# Interface changes in a minibinder against a putative dihydroorotate dehydrogenase B subunit

The target is the electron transfer subunit of a putative dihydroorotate dehydrogenase B (NAD(+)) from the Microgenomates group, or possibly one domain of it.

Target sequence: MNNIYQTAKIKSVEIETPKVKNFILDSSIRAEPGQYVMIWLPGFNEKPFGIVKPSPLMLSIAKIGPTTEIIHKLKVGDKVTFRGPYGQSFKIKSGKILLIGGGYGVVPLYFLASSISPEKRKNITVVIGARTKKELPFVTKFKKLGCKVLVTTDDGSAGFKGFTTQLTEDLLNRKKFKAVYSCGPMIMMKKIAQLSHTKKIFCQVSLESFFKCGGFGICGECCVNGLIVCKEGPIFEGKVLL

Starting binder sequence: MSFDLDTSGLTPAARAVLEELLDLIEERGMSADRALNRAYDAADKLSFPDQEALEIIFGNVARQARQ

Predicted complex (target, then binder):
Amino acid sequence: MNNIYQTAKIKSVEIETPKVKNFILDSSIRAEPGQYVMIWLPGFNEKPFGIVKPSPLMLSIAKIGPTTEIIHKLKVGDKVTFRGPYGQSFKIKSGKILLIGGGYGVVPLYFLASSISPEKRKNITVVIGARTKKELPFVTKFKKLGCKVLVTTDDGSAGFKGFTTQLTEDLLNRKKFKAVYSCGPMIMMKKIAQLSHTKKIFCQVSLESFFKCGGFGICGECCVNGLIVCKEGPIFEGKVLL
Amino acid sequence: MSFDLDTSGLTPAARAVLEELLDLIEERGMSADRALNRAYDAADKLSFPDQEALEIIFGNVARQARQ
């Protein structure tokens, strides 16, 4: 574990959705898909953020509380202090795989997809869900990787009107997948895990509870003290949710 | 049965797959489940943009047929 803080400058800031910004830092780290970094800001507790890409280090950060509100005010040239990477990584199966992301839960799934060689990305199907079209993150980014991308919106403003779990069930009934990987709302991931279990398909989930809790702050104490949750996660087999 | 579908922007190839799906269900009385299996197989032969557009529509057909 790398417990030493590093400081990097922001090289670019991109608006992904109204509440999500992407930051590319002028630093690189060695990381595997599913891992995260801890960001520290003076006057605030450190927070975990999933890695989009490790080299250069790219993060995608939703504005959901005081720390992330401050991060969203940062500009190109500003400095970010971080440590990591931390956490277990996905076990990536060969063959056709299905990635199910709810909102900004797409982050670890994008890292997973980008870690697969370009000629094999045609075997990746991604389902991305949000409440509205404006809140769909990473759609173009997954398409540029060479993945097949399906979107769902609760309000029907793009793609399938309904939940990712409904479209996923249809896909699992009609197509064969070697593995299913999911990250997003707990309700979504529980249903995905249940569907996968019933069909005896390998399933992993990313329990980025720090992002899913909304109003719950993630204290760095869980990761600093070597808690079993930090050692065993954030990636778990889907059956832990059943 | 009639379906409420957004078919705007379909290529001719994708539209042909959709028209065959609807013909199997509406005119020839095939179950939606069997017709959808055939439609997914047909779509797999098309470009990714065509597959993406059709698979969204197939999801809507499946949902509407179960009501």
């Amino acid at each position: 574990m790398n417990n030493i803080y590093q400081t990097a400058k922001i090289k670019s800031v991109e608006i992904e959705t109204p509440k999500v910004k992407n930051f590319i830092l002028d630093s690189s780290i060695r990381a595997e898909p599913g891992q995260y970094v801890m960001i520290w800001l003076p006057g605030f507790n450190e927070k975990p953020f999933g890695i989009v890409k490790p080299s250069p280090l790219m993060l995608s950060i939703a504005k959901i509380g005081p720390t992330t509100e401050i991060i969203h005010k940062l500009k190109v040239g500003d400095k970010v202090t971080f440590r990591g990477p931390y956490g277990q990584s996905f076990k990536i199966k060969s063959g056709k795989i299905l990635l199910i992301g709810g909102g900004y839960g797409v982050v670890p799934l994008y890292f997973l997809a980008s870690s697969i060689s370009p000629e094999k990305r045609k075997n990746i199907t991604v389902v991305i869900g949000a409440r509205t079209k404006k809140e769909l993150p990473f759609v173009t980014k997954f398409k540029k990787l060479g993945c097949k991308v399906l979107v769902t919106t609760d309000d029907g403003s793009a793609g399938f009107k309904g939940f990712t779990t409904q479209l996923t069930e249809d896909l699992l009934n009609r197509k064969k997948f070697k593995a299913v990987y999911s990250c997003g709302p707990m309700i979504m991931m529980k249903k995905i895990a249940q569907l996968s279990h019933t069909k005896k398909i390998f399933c992993q989930v990313s329990l980025e509870s720090f992002f899913k809790c909304g109003g719950f702050g993630i204290c760095g104490e869980c990761c600093v003290n070597g808690l079993i949750v930090c050692k065993e996660g954030p990636i778990f087999e889907g059956k832990v949710l059943l | 049965m009639s379906f409420d579908l957004d078919t705007s922007g379909l290529t001719p190839a994708a539209r042909a797959v959709l028209e065959e799906l609807l013909d199997l269900i509406e005119e020839r009385g095939m179950s939606a489940d069997r017709a959808l299996n055939r439609a997914y197989d047909a779509a797999d032969k098309l470009s990714f943009p065509d597959q993406e557009a059709l698979e969204i529509i197939f999801g809507n057909v499946a949902r509407q047929a179960r009501q």

All structures and binding changes described here are predictions of a computational model, not experimental observations.

## N37H and F48Y

The first candidate makes two changes to the template, the best design so far and initially the starting binder. Asn37, in the binder's second helix, hydrogen-bonds to target Arg174, while Phe48, in its third helix, rests against target Lys122, Cys147 and Lys148.

The binder bearing N37H and F48Y underperforms the template in the prediction. The model cannot place it reliably on the target, so the loss cannot be traced to either change. Neither is kept.

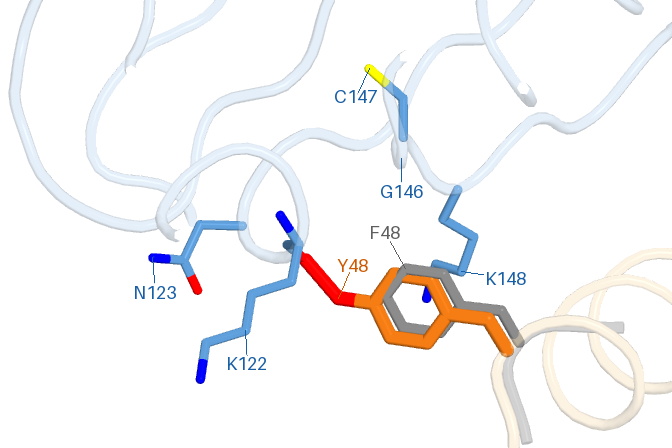
F48Y is shown near target Lys122, Cys147 and Lys148, with the old side chain in gray, the new one in orange and target residues in blue. In every panel, a dashed line is a polar contact in that particular model; a bond that most other predictions lack is treated as absent in the text.

## E52Q

Glu52, in the binder's third helix, forms a salt bridge with target Lys143. It also lies along the target strand formed by Lys148, Val149 and Leu150, hydrogen-bonding to the Val149 backbone.

In simulations of the complex, the E52Q variant is predicted to bind far less favorably than the template and has no dependable binding position. Glutamine preserves the size of glutamate but removes its charge and turns an acceptor into a donor, suggesting that this site needs the carboxylate. Glu52 stays.

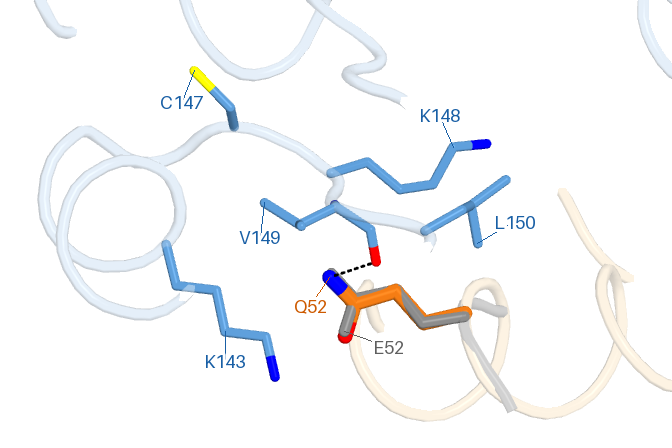
E52Q is shown with target Lys143, Lys148, Val149 and Leu150.

## N37D

This candidate replaces binder Asn37, the hydrogen-bond partner of target Arg174, with an acid of similar size.

For the N37D variant, predicted binding deteriorates, and the change is dropped. An aspartate might be expected to pair with arginine, but the placement of the binder becomes uncertain, leaving no contacts to explain the result.

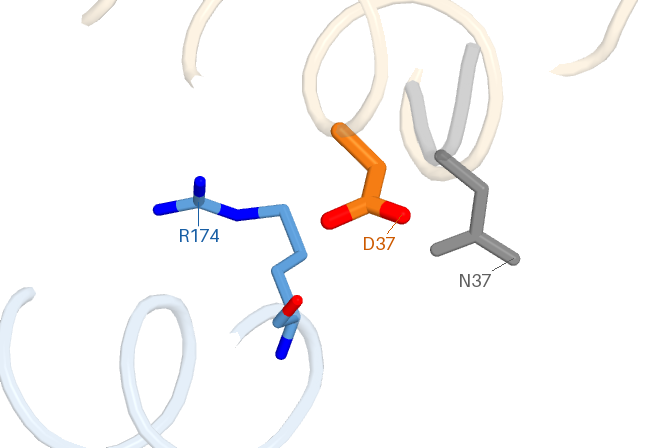
N37D is shown with target Arg174.

## F48M

Binder Phe48 sets its aromatic ring against target Lys122, Cys147 and Lys148. Methionine is also hydrophobic, but unbranched and flexible.

With F48M in the binder, predicted affinity for the target rises. Met48 touches the same residues, so any advantage probably lies in fit: a pliable side chain may follow the aliphatic stems of the lysines better than a rigid ring. F48M enters the template.

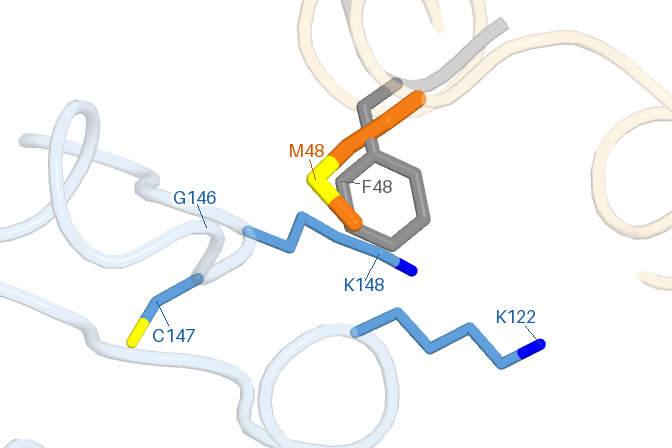
F48M is shown with target Lys122, Cys147 and Lys148.

## E55D

Glu55, in the binder's third helix, forms salt bridges with target Lys148 and Lys175 and leans on Leu150. Aspartate carries the same charge on a side chain one methylene shorter.

Per the model, E55D severely impairs recognition of the target. Asp55 retains Lys148 and Leu150 but loses the bridge to Lys175, and binder Gln51 no longer lies against Lys148. In this template, the shorter acid apparently cannot reach both lysines. The candidate is set aside.

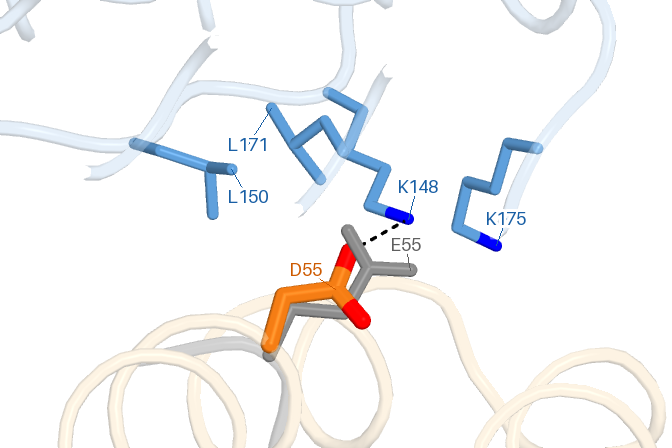
E55D is shown with target Lys148, Leu150 and Lys175.

## E52Q with Met48 present

E52Q is now applied to the Met48 template. Here binder Glu52 still contacts target Lys148, Val149 and Leu150 and hydrogen-bonds to the Val149 backbone, but shows no salt bridge to Lys143.

Incorporating E52Q is predicted to reduce affinity sharply, again without a trustworthy complex. The value of Glu52 therefore seems to extend beyond the Lys143 bridge, perhaps to the backbone hydrogen bond and a general attraction to nearby lysines. The template is unchanged.

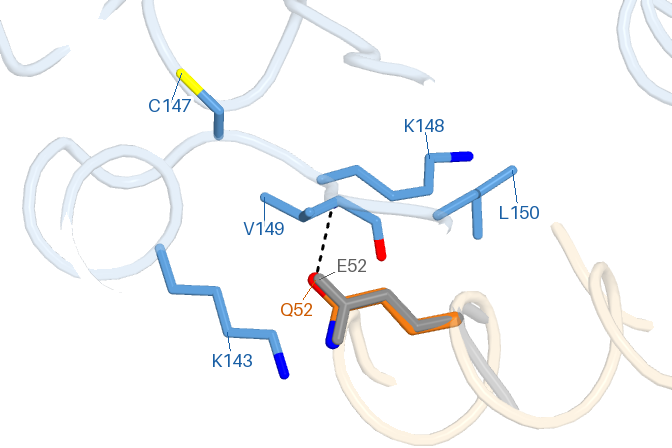
E52Q is shown with target Lys143 and residues Cys147 through Leu150.

## G59T

Gly59, in the binder's third helix, only grazes target Phe160, Leu167 and Asp170. Threonine adds a branched side chain with a hydroxyl group.

The binder bearing G59T falls far short of the template in the prediction, and its position on the target is unresolved. Glycine may be what lets the helix approach this closely, leaving no room for threonine, which is also a poor helix former. Gly59 is retained.

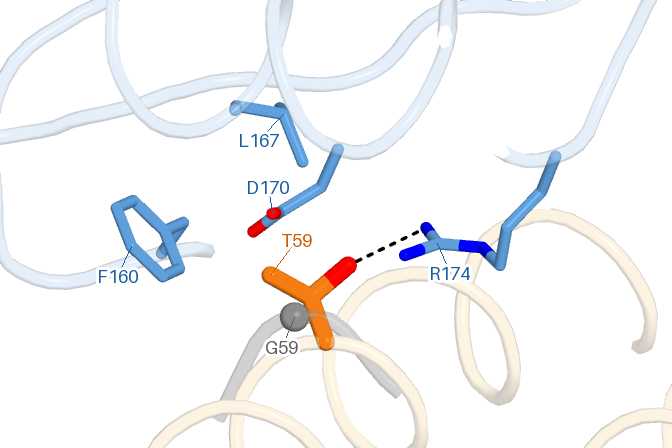
G59T is shown with target Phe160, Leu167 and Asp170.

## I56V

Ile56, in the binder's third helix, covers target Leu150 and the loop residues Gly159 and Phe160. Valine is similarly branched but one carbon smaller.

In simulations, the I56V variant is predicted to bind about as favorably as the template. Val56 keeps the same partners. Binder Asn60 gains hydrogen bonds to the backbone of target Gly159 and Lys161, and binder Arg63 meets Lys161, while binder Gln51 loses its packing against Lys148. These shifts may offset one another, and the template keeps Ile56.

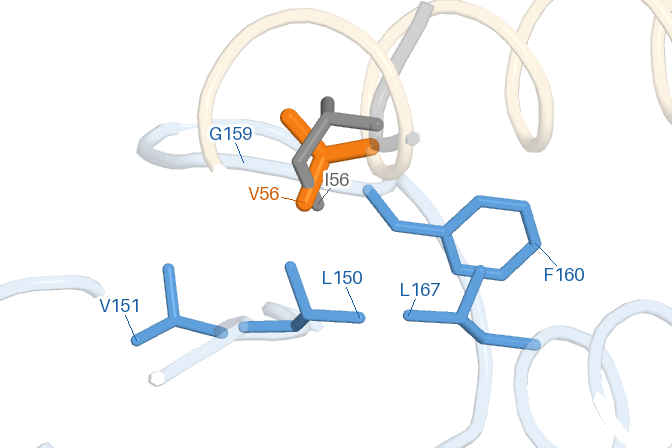
I56V is shown with target Leu150, Gly159 and Phe160.

## M48W and E52L

Binder Met48 touches target Lys122, Cys147 and Lys148, and binder Glu52 lies along the adjoining strand, bonded to the Val149 backbone. This candidate enlarges the first and makes the second nonpolar.

For the M48W and E52L variant, computed binding deteriorates greatly, and no credible complex emerges. Leucine cannot make the backbone hydrogen bond, and tryptophan may be too bulky, but their effects are not separated. Both are discarded.

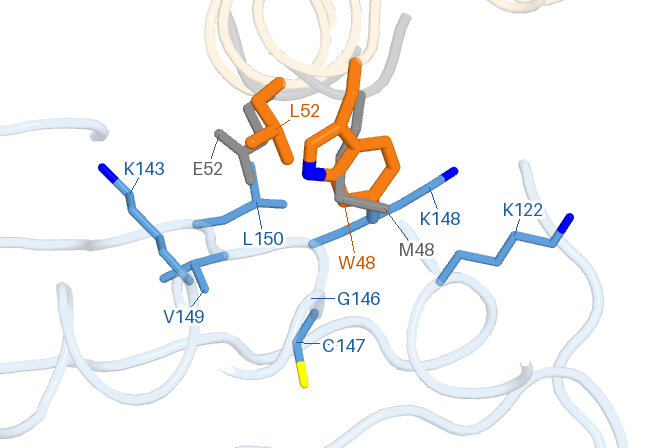
M48W and E52L are shown with target Lys122, Lys143 and residues Gly146 through Leu150.

## Y40D and E55D

Tyr40, in the binder's second helix, lies against target Arg174 and Lys175. Binder Glu55 bridges target Lys148 and Lys175 and contacts Leu150. Both become aspartate.

With Y40D and E55D together, predicted affinity rises. Asp40 forms salt bridges with Arg174 and Lys175, while Asp55 pairs with Lys148, Arg174 and Lys175 and still touches Leu150. Binder Phe58 also comes against Arg174. In exchange, binder Asp33 and Asn37 lose their bonds to Arg174, and binder Asp44 loses its bridge to Lys175.

Because E55D alone is strongly unfavorable in the model, its effect evidently depends on position 40. Replacing the tyrosine ring with a small acid may let Arg174 and Lys175 settle within reach of both aspartates. Y40D is not tested alone, and the pair enters the template together.

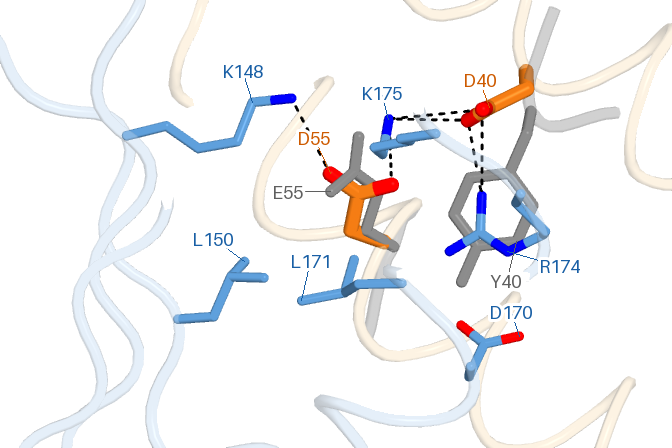
Y40D and E55D are shown with target Lys148, Leu150, Arg174 and Lys175.

## D44E

Asp44, in the binder's second helix, now makes only marginal contact with target Lys175. Glutamate extends its reach.

Per the model, D44E leaves recognition of the target essentially intact. Glu44 forms a salt bridge with target Lys96, but a pairing at the edge of the interface may gain little over contact with water. Asp44 remains.

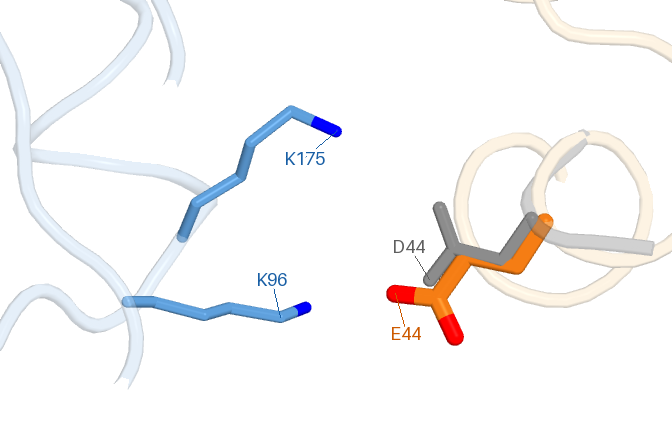
D44E is shown with target Lys96 and Lys175.

## R63K

Arg63, toward the end of the binder's third helix, just brushes target Phe160. Lysine keeps the positive charge with a smaller terminal group.

Incorporating R63K is predicted to boost affinity. Lys63 lies against Phe160 and hydrogen-bonds to the backbone of target Lys161, while binder Asp40 fits more closely against Lys175. The slimmer side chain probably suits this loop, offering its aliphatic stem to the ring and its amine to a backbone carbonyl. R63K is carried forward.

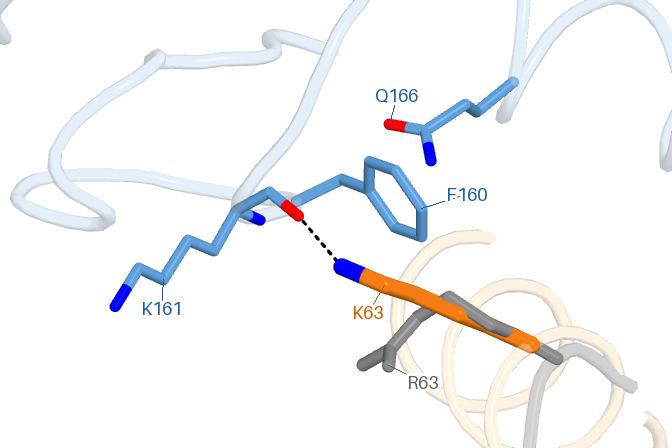
R63K is shown with target Phe160, Lys161 and Gln166.

## E52F and N60W

In this template, binder Glu52 has both its bridge to target Lys143 and its contacts along the strand, including the Val149 hydrogen bond. Asn60, farther along the same helix, touches target Phe160. Both become aromatic.

The binder bearing E52F and N60W performs far worse than the template in the prediction and cannot be positioned with confidence. Loss of the carboxylate could account for this, as in earlier candidates, so the result says little about Trp60. Neither change is adopted.

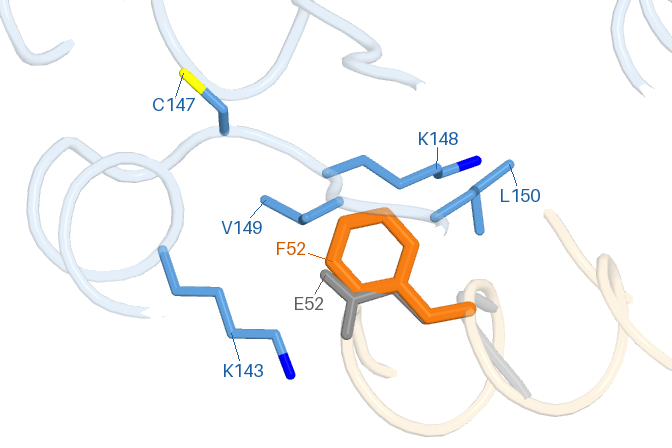
E52F is shown with target Lys143, Lys148, Val149 and Leu150, with the variant overlaid on the earlier design's pose.

## F58L

Phe58, in the binder's third helix, rests against target Arg174. Leucine is hydrophobic but lacks the ring.

In simulations, the F58L variant is predicted to bind less favorably than the template. Leu58 still touches Arg174, but binder Asp40 loses its close packing with Lys175. An aromatic face can form a cation–π interaction with arginine, which may help organize the neighboring charges. Phe58 is kept.

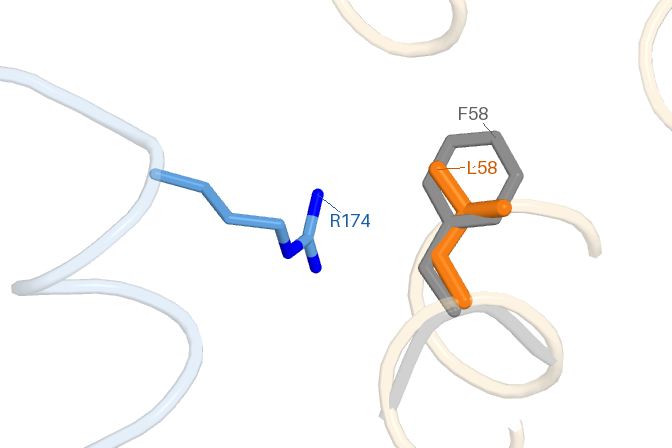
F58L is shown with target Arg174.

## M48Q and E52V

Binder Met48 now contacts target Lys122 and Lys148. Binder Glu52 engages target Lys143 and the strand from Lys148 to Leu150. The candidate makes position 48 polar and position 52 nonpolar.

For the M48Q and E52V variant, predicted binding deteriorates sharply. Gln48 hydrogen-bonds to the Cys147 backbone and touches Lys148, but leaves Lys122. Val52 retains Lys148 and Leu150 while losing the Lys143 bridge and all contact with Val149, and binder Gln51 slips off Lys148. The polar contacts lost at position 52 are a plausible cause, although Gln48 may contribute. Both changes are rejected.

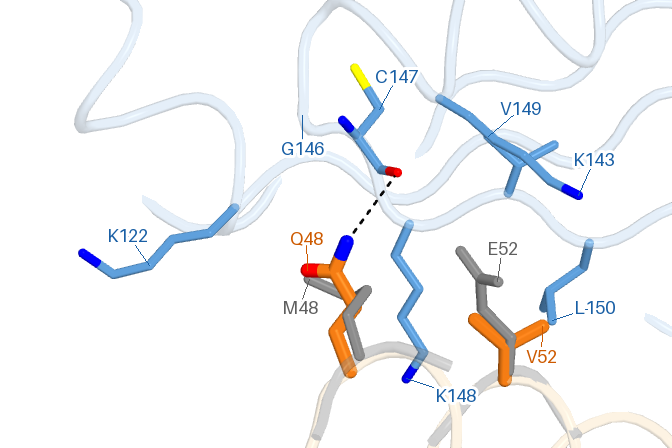
M48Q and E52V are shown with target Lys122, Lys143 and residues Cys147 through Leu150.

## D55E

Binder Asp55 pairs with target Lys148, Arg174 and Lys175 and touches Leu150. This change restores the original glutamate, now alongside binder Asp40 and Lys63.

With D55E in the binder, predicted affinity falls. Glu55 bridges both lysines and lies against Lys148 and Leu150, but loses the bridge to Arg174. The shorter acid thus appears to fit the basic cluster better once Asp40 is present, reversing the preference seen with Tyr40. Asp55 stays.

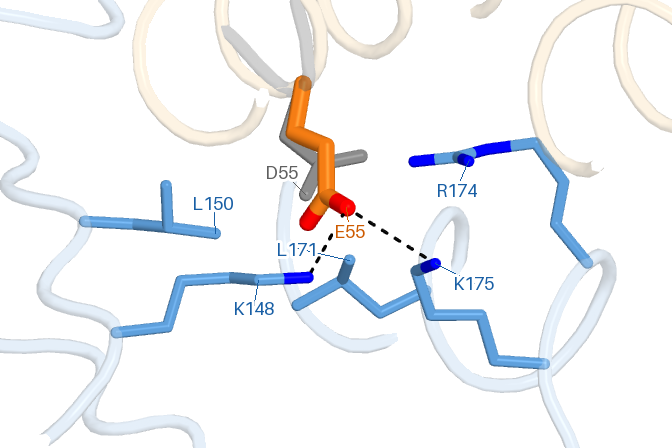
D55E is shown with target Lys148, Leu150, Arg174 and Lys175.

## The resulting design

The best design overall carries Y40D, F48M, E55D and R63K. It is predicted to bind far better than the starting binder, with a confidently modelled interface.

Final binder sequence: MSFDLDTSGLTPAARAVLEELLDLIEERGMSADRALNRADDAADKLSMPDQEALDIIFGNVAKQARQ

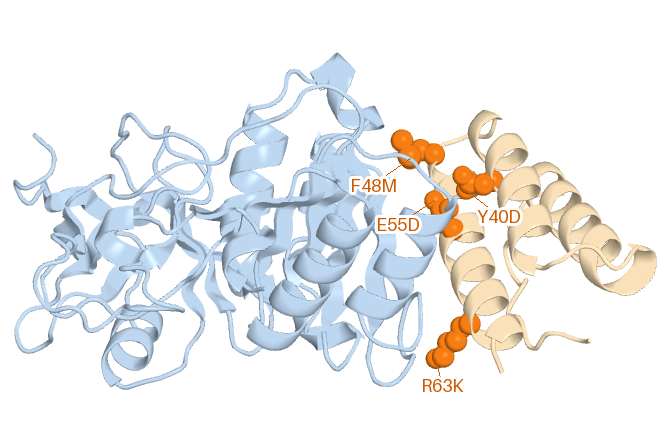
The whole final complex is shown with the target in pale blue, the binder in pale orange and the side chains that differ from the start as orange spheres.

## What the predictions favor for this target

The predictions favor a binder that meets this lysine-rich surface with precisely placed acids, mainly from its third helix. Binder Glu52 pairs with target Lys143 and the Val149 backbone, and every candidate that replaces it is predicted to fare far worse, even with glutamine. Binder Asp40 and Asp55 are favored as a pair, sharing target Arg174 and Lys175 while Asp55 also reaches Lys148. With tyrosine at position 40, the longer glutamate is preferred at 55.

Around these charges, the model favors flexible methionine at binder position 48 against target Lys122 and Lys148, and an aromatic ring at 58 against Arg174. Isoleucine or valine serves at 56, over target Leu150 and Phe160. Lysine is preferred to arginine at 63, beside Phe160 and the Lys161 backbone.

The predictions argue against removing the carboxylate at 52, putting a branched side chain such as threonine in place of Gly59, or trading the ring at 58 for leucine. They also give no support to adding or lengthening acids indiscriminately, since aspartate at 37 is unfavorable in the starting binder and glutamate at 44 brings no clear gain.